Side-chain changes at the interface of a nanobody and a bacterial protein

The starting design was a nanobody modelled against a large polyvalent protein-associated domain-containing protein from Bacteria candidate phyla, possibly a single domain of it. It sat across a mainly helical surface and a neighboring strand.

Target sequence: MTYAKYDELLKKKRTWYKAAQKSFCPILKEDIFFTSKGFRHLLYDGLGHARSRKERMYKVGLLPLVIPVIKSATKIDEYKPPAYSEKLKKMVEFWTLQSVVGKQNTTVTVVLRKIGTGNIHFYSVWKKQDRQKTKKPRD

Starting nanobody, numbered sequentially rather than by an antibody scheme: DVQLQESGGGLVQAGGSLRLSCAASGSISSFYVVGWWRQAPGKEREFVARITPEGRTILADSVKGRFTISIDSAENTLALQMNRLKPEDTAVYYCFALDGDLYWGQGTQVTVSS

Co-folded model of the target and the binder:
Amino acid sequence: MTYAKYDELLKKKRTWYKAAQKSFCPILKEDIFFTSKGFRHLLYDGLGHARSRKERMYKVGLLPLVIPVIKSATKIDEYKPPAYSEKLKKMVEFWTLQSVVGKQNTTVTVVLRKIGTGNIHFYSVWKKQDRQKTKKPRD
Amino acid sequence: DVQLQESGGGLVQAGGSLRLSCAASGSISSFYVVGWWRQAPGKEREFVARITPEGRTILADSVKGRFTISIDSAENTLALQMNRLKPEDTAVYYCFALDGDLYWGQGTQVTVSS
Repeated sequence: MTYAKYDELLKKKRTWYKAAQKSFCPILKEDIFFTSKGFRHLLYDGLGHARSRKERMYKVGLLPLVIPVIKSATKIDEYKPPAYSEKLKKMVEFWTLQSVVGKQNTTVTVVLRKIGTGNIHFYSVWKKQDRQKTKKPRD
Repeated sequence: DVQLQESGGGLVQAGGSLRLSCAASGSISSFYVVGWWRQAPGKEREFVARITPEGRTILADSVKGRFTISIDSAENTLALQMNRLKPEDTAVYYCFALDGDLYWGQGTQVTVSS
């Protein structure tokens, strides 16, 4: 992919993200906000280093699956109760949601974050994919 | 393929009203969100309003109290009622629909004269 097409794709995904604004999460009974910090985390790691073009493409490519996960999750896969963040100087709380979404029945994990008394916002996404085999045995 | 067709734009005096309409080729209920953005001359496109199929709305602060967004499920159309229009509302208004992709209409011009 040329860098011109890469830049065009990022702009398109940023516009998609801004158009989404928020999504209601039934399992939390709360709105989940798509904030600038959430989009930035797709492009930069927690230390502020730019992610590679390949990693950015992977992350932004999953954005269309984030809303289906938020809408369809029936349980909280992991909950991290409020803990003080030295970096943010505030209490921070996390939820991890996981659901099978999309036409390929992809297992997608979405991390949500709350900073202080703020709104719950989208923080991170990845897919649970094993090109060689299924990660978990079936019960 | 999703196609969106706006109508209802035009010239109106400040303080007046316009109602924009957007017809969608696909069912509006199949999208995550539908709504409106606008672009004034020399500016970046900006968010105006959006609504989910379930009726949950967001409006930009600049239009709250003046604009109302709605879906007519029977007609499969999206509407934007614009009241107390100001010259600052002059822009091309774009209908949008969001699912895995983002779809735009062709735009309809709204011009508010002082």

From CDR3, Leu98 lay against the target's Trp16, Ala19 and Ala20, Leu102 against Thr15 and Trp16, and Phe96 against Ala19, while the backbone of Asp99 hydrogen-bonded to Trp16. Tyr32 in CDR1 touched the target's Trp16, Ile67 and Pro68 and hydrogen-bonded to the backbone of Pro64. In CDR2, Arg50 hydrogen-bonded to the target backbone at Ala20 and Lys22, Ile58 rested on Gln21 and Lys22, and Arg56 on Phe24. Framework residue Phe47 also met Gln21.

All structures and shifts in binding described here were predicted by a computational model, and none was measured. Each step changed the nanobody and was compared with the reference, the best design up to that point.

The first step, Y32W in CDR1, was computed to be strongly unfavorable. Tyrosine had combined ring packing with a hydrogen bond to the target's Pro64, whereas tryptophan is bulkier and places its donor differently. No reliable complex was predicted, so the cause could not be traced, and tyrosine stayed.

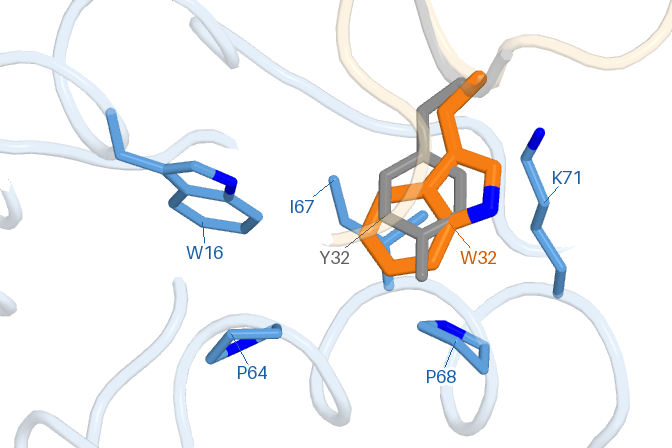
Y32W overlaid on the reference pose near Trp16, Pro64, Ile67 and Pro68, with the old side chain gray, the new one orange and target residues blue. Dashes in these pictures mark polar contacts in a single prediction; the text counts only contacts that most of the models share.

D101E in CDR3 was computed to be neutral. Aspartate had only grazed the target's Trp16, and glutamate, with the same charge and one more methylene, did likewise. The reference was unchanged.

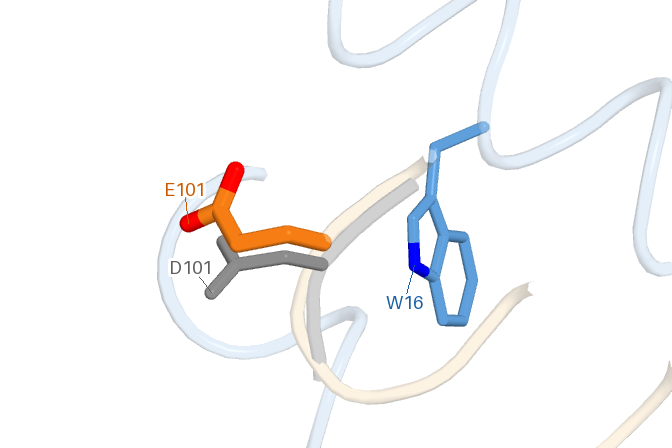
D101E beside the target's Trp16.

Together, I58V in CDR2 and L98V and D99S in CDR3 were computed to be highly unfavorable, and were discarded. The model could not place this variant with confidence. The shorter valines may have fallen short of the target, at Gln21 and Lys22 for position 58 and at Trp16, Ala19 and Ala20 for position 98, but the three effects could not be separated.

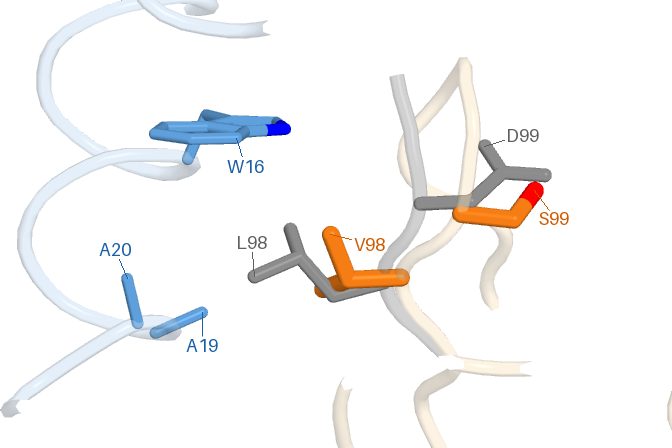
L98V and D99S overlaid on the reference pose near the target's Trp16, Ala19 and Ala20.

Y32D was computed to be strongly unfavorable, leaving the starting design as the reference. No dependable pose emerged. Aspartate removed the ring and would have brought a negative charge toward the target's nonpolar Trp16, Ile67 and Pro68, probably a poor substitute for aromatic packing.

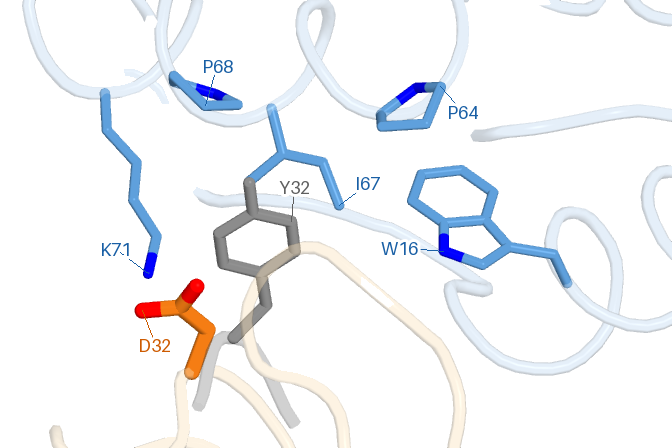
Y32D overlaid on the reference pose near the target's Trp16, Pro64, Ile67 and Pro68.

The CDR3 pair D99S and G100I was computed to be strongly favorable and became the reference. Ser99 preserved the backbone hydrogen bond to the target's Trp16. Where Gly100 had merely brushed Trp16 and Pro64, Ile100 packed against Pro64 and made its own backbone hydrogen bond to Trp16. Added nonpolar contact and a stiffer loop plausibly helped, although removing the charge at position 99 may also have contributed.

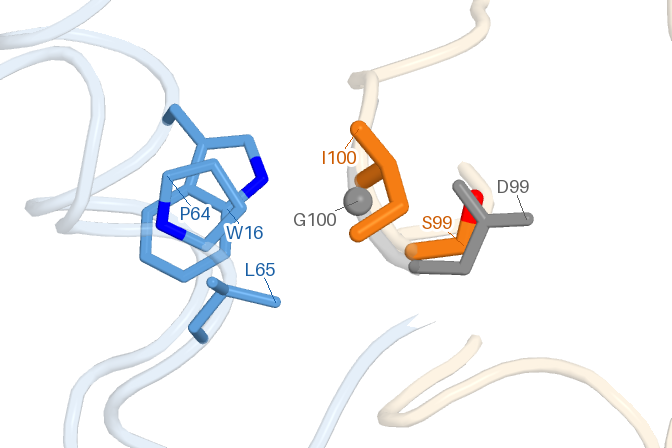
G100I and D99S with the target's Trp16, Pro64 and Leu65.

R50T in CDR2 with I100V in CDR3 was computed to be very unfavorable and was dropped. The binding mode became uncertain. Threonine is probably too short to reproduce arginine's hydrogen bonds to the target backbone at Ala20 and Lys22, and valine offers less surface to Pro64. Either could have been responsible.

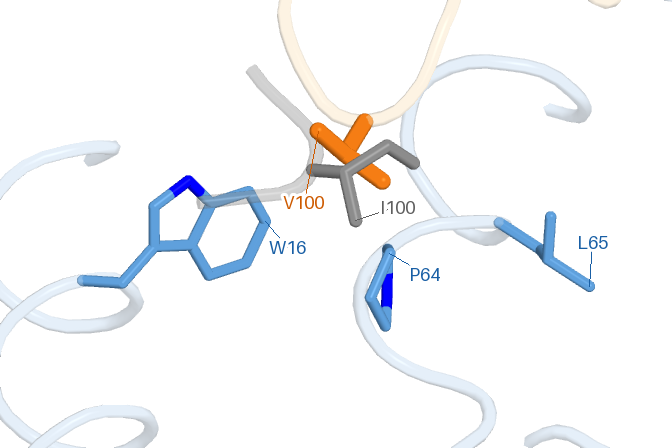
I100V near the target's Trp16, Pro64 and Leu65.

The next step combined Y32F, L98I and S99P and was computed to be strongly unfavorable. It gave no trustworthy pose and was not retained. Phenylalanine lacks the hydroxyl for bonding to the target's Pro64, and isoleucine would present a different shape to Trp16, Ala19 and Ala20. Proline constrains the backbone and has no amide hydrogen, which could have disturbed the bond from position 99 to Trp16.

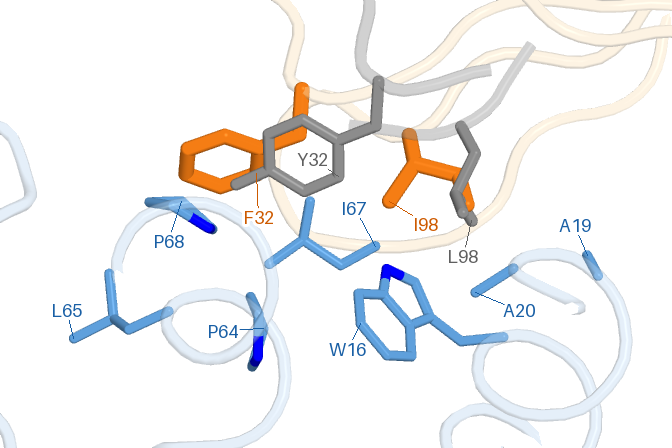
Y32F and L98I with the target's Trp16, Ala19, Ala20, Pro64, Ile67 and Pro68.

Y32I with D101G was likewise computed to be highly unfavorable, and the reference stood. The predicted placement was unreliable. Isoleucine offered neither a flat ring for the target's Trp16, Ile67 and Pro68 nor a donor for Pro64. Asp101 had made little contact, but glycine there might have loosened CDR3.

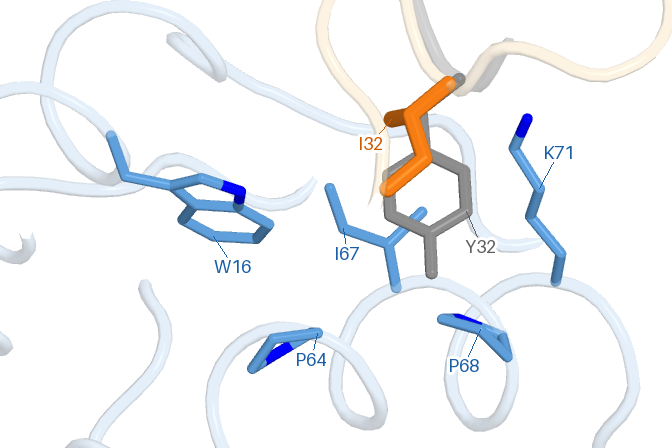
Y32I near the target's Trp16, Pro64, Ile67 and Pro68.

Y32W, now made in the reference carrying Ser99 and Ile100, was again computed to be strongly unfavorable and was rejected. As before, the model found no convincing pose to replace the one in which tyrosine bonded to the target's Pro64. The altered CDR3 was apparently not enough to accommodate the larger ring.

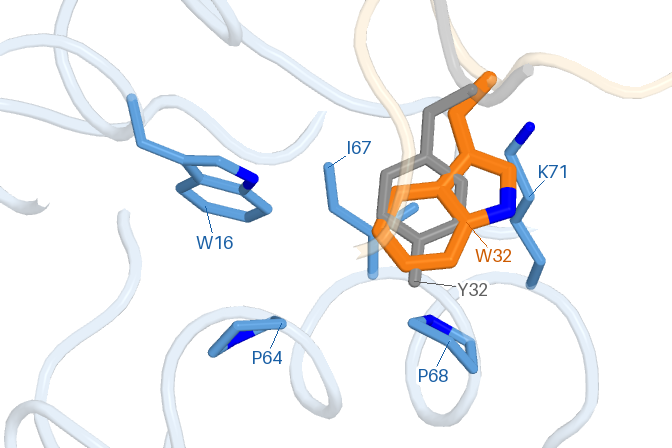
Y32W near the target's Trp16, Pro64, Ile67 and Pro68.

For V33I in CDR1, the computed outcome was essentially neutral. Valine had no consistent contact with the target, and the longer isoleucine reached Ala20. However, the nanobody's Ile58 lost its packing on the target's Gln21, which may have offset the gain. Valine was kept.

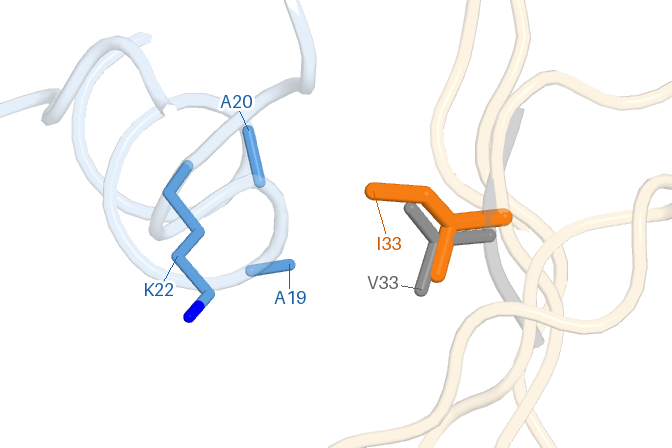
V33I with the target's Ala19, Ala20 and Lys22.

Y32W, I58D and D101E together were computed to be favorable, and all three entered the reference. Trp32 gave up tyrosine's hydrogen bond but packed on the target's Pro64 as well as Trp16, Ile67 and Pro68. Asp58 exchanged packing on Gln21 and Lys22 for a salt bridge with Lys22. Glu101, where aspartate had only skimmed Trp16, formed a salt bridge with Lys12, and the nanobody's Arg50 gained a hydrogen bond to Gln21.

Pairing acids with the target's lysines may have steadied a pose in which tryptophan could fit. Y32W alone had been unfavorable, and D101E alone neutral in the starting design, so the benefit seemed to depend on context. I58D was never tested separately.

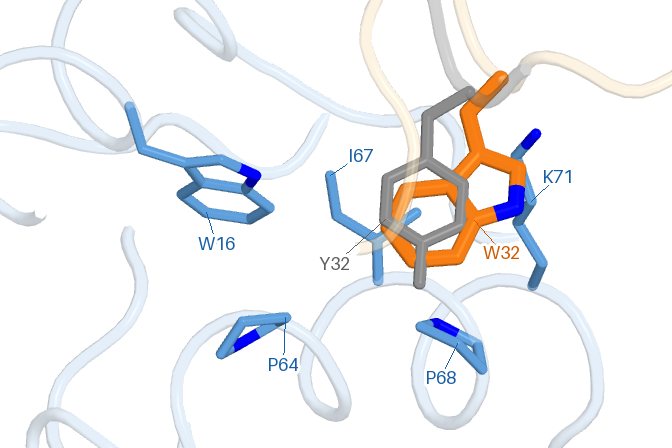
Y32W with the target's Trp16, Pro64, Ile67, Pro68 and Lys71.

Repeated in this background, V33I was computed to be favorable and was carried forward. Isoleucine again reached the target's Ala20, where valine had made no lasting contact. This time the nanobody's Glu54 gained a salt bridge with Lys71 and Asp58 added packing on Lys22, although Arg50 lost its bond to Gln21. The extra methyl group may have settled the interface in a way that suited the surrounding charge pairs.

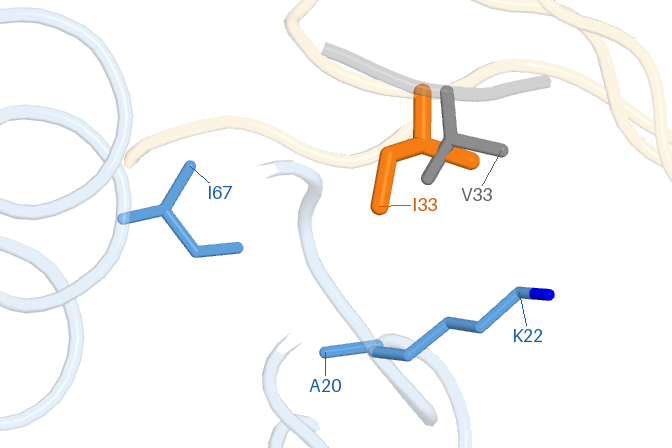
V33I with the target's Ala20, Lys22 and Ile67.

The combination of E54M, D58Y and L98S was computed to be strongly unfavorable and was set aside. No credible pose was obtained. The two CDR2 changes removed the acids paired with the target's Lys71 and Lys22, while serine put a small polar group where leucine had covered Trp16, Ala19 and Ala20. Any of these losses could have mattered.

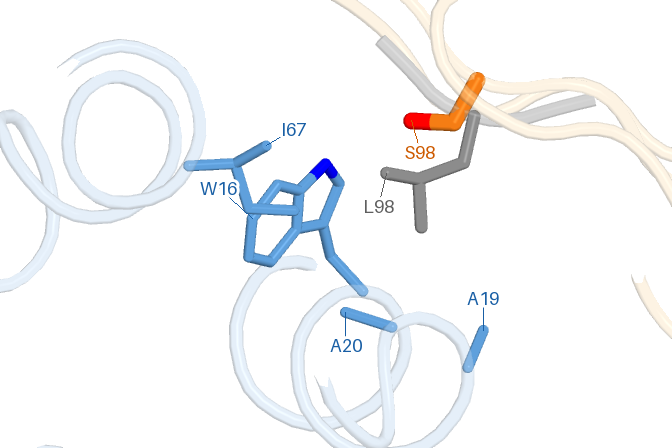
L98S overlaid on the reference pose near the target's Trp16, Ala19, Ala20 and Ile67.

R50Y, D58S and L102I were jointly computed to be very unfavorable, and none was adopted. Tyr50 packed on the target's Gln21 and Lys22 and still bonded to the Lys22 backbone, but lost arginine's bond to Ala20. Ser58 scarcely reached Lys22, and both that salt bridge and the one from Glu54 to Lys71 disappeared. Ile102 retained Trp16 but not leucine's contacts with Thr15 and Ala19. Renewed packing of the nanobody's Phe96 on Ala19 apparently did not compensate.

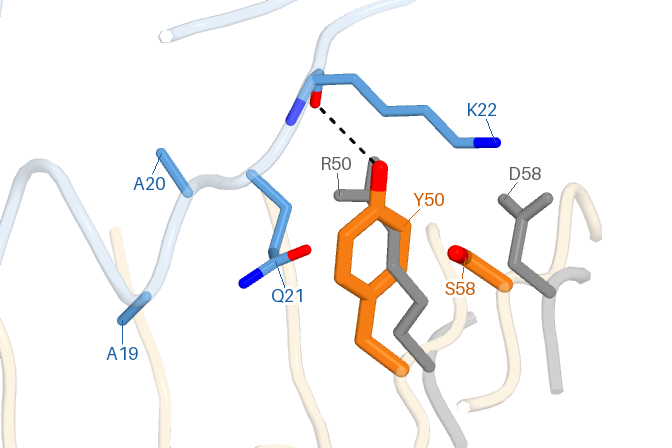
R50Y and D58S with the target's Ala19, Ala20, Gln21 and Lys22.

A step comprising E54D, S99T and L102M was computed to be strongly unfavorable, so the reference held. Asp54 kept the charge but no longer paired with the target's Lys71, suggesting that glutamate's length mattered. Thr99 preserved the backbone bond to Trp16, and Met102 kept Thr15 and Trp16 but lost Ala19. The lost contacts offered a plausible explanation, though no change was isolated.

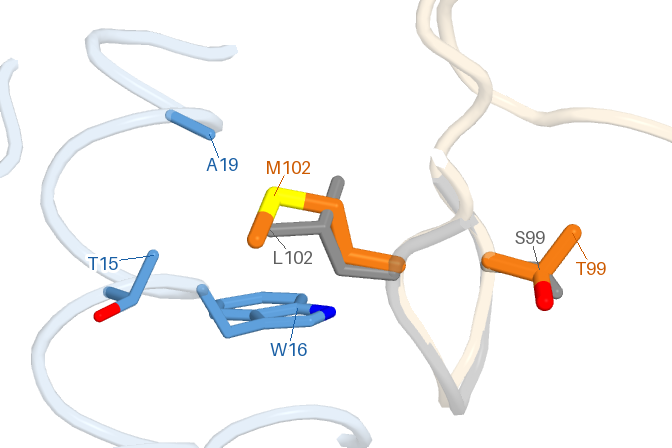
L102M and S99T with the target's Thr15, Trp16 and Ala19.

R50K with L98F was computed to be highly unfavorable and was not kept. The model gave no secure placement. Lysine retains the positive charge but lacks the broad guanidinium group suited to bonding the target backbone at both Ala20 and Lys22. Phenylalanine may also have been too bulky for leucine's place against Trp16, Ala19 and Ala20.

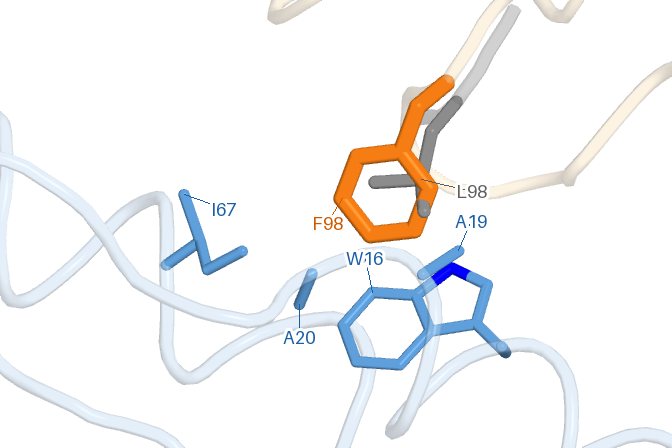
L98F near the target's Trp16, Ala19, Ala20 and Ile67.

I33F, L98M and S99R were computed to be unfavorable as a group and were left out. Phe33 contacted the target's Ser23 and Ile67 instead of Ala20, and the nanobody's Asp58 lost its packing on Lys22. Met98 reproduced leucine's contacts, and Arg99 kept the backbone bond to Trp16. The ring may have shifted the fit, or the added positive charge may have been unwelcome on a lysine-rich target.

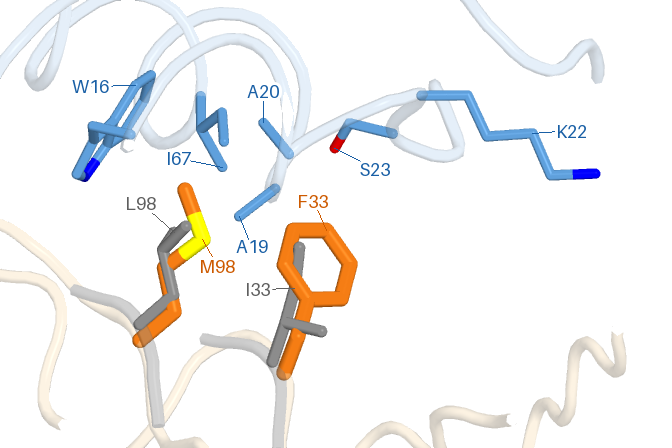
L98M and I33F with the target's Trp16, Ala19, Ala20, Lys22, Ser23 and Ile67.

I33Y, R50L and L102E together were computed to be strongly unfavorable and did not replace the reference. The pose could not be established. Tyrosine put a large ring where isoleucine had met the target's Ala20, leucine could not make arginine's hydrogen bonds, and glutamate brought charge to a largely nonpolar contact with Thr15, Trp16 and Ala19. Their separate contributions remained unknown.

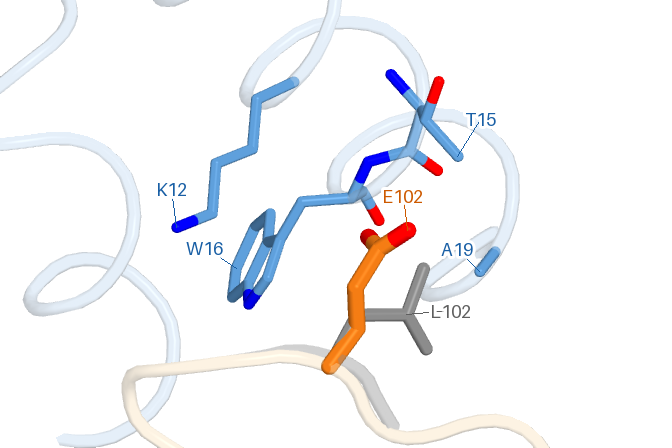
L102E overlaid on the reference pose near the target's Lys12, Thr15, Trp16 and Ala19.

The best design overall carried Y32W, V33I, I58D, D99S, G100I and D101E. It was computed to be far more favorable than the starting design, and its interface was predicted with confidence.

Final sequence: DVQLQESGGGLVQAGGSLRLSCAASGSISSFWIVGWWRQAPGKEREFVARITPEGRTDLADSVKGRFTISIDSAENTLALQMNRLKPEDTAVYYCFALSIELYWGQGTQVTVSS

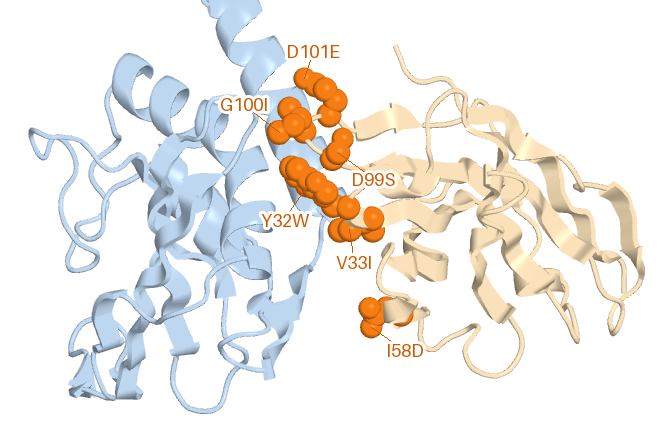
The final complex, with the target pale blue, the nanobody pale orange and side chains that differ from the start shown as orange spheres.

The predictions favored nonpolar coverage of the target's helical surface around Trp16. Leucines at nanobody positions 98 and 102 covered Trp16 and Ala19, Ile33 reached Ala20, and Ile100 met Pro64. Position 32 suited an aromatic residue with a polar group, either tyrosine or, alongside Asp58 and Glu101, tryptophan. Position 99 bonded through its backbone, with a small, neutral serine in the best design.

Around this core, the predictions favored Arg50 for bonding to the target backbone, and acids long enough to reach the target's lysines: Glu101 for Lys12, Asp58 for Lys22 and Glu54 for Lys71. Phe47 and Arg56, never varied, supplied packing on Gln21 and Phe24. The model disfavored designs with a nonaromatic residue at 32, a ring at 33, any tested replacement of Arg50, Leu98 or Leu102, or loss of the CDR2 salt bridges. Most of those changes were made in groups, so they are cautions rather than individually established rules.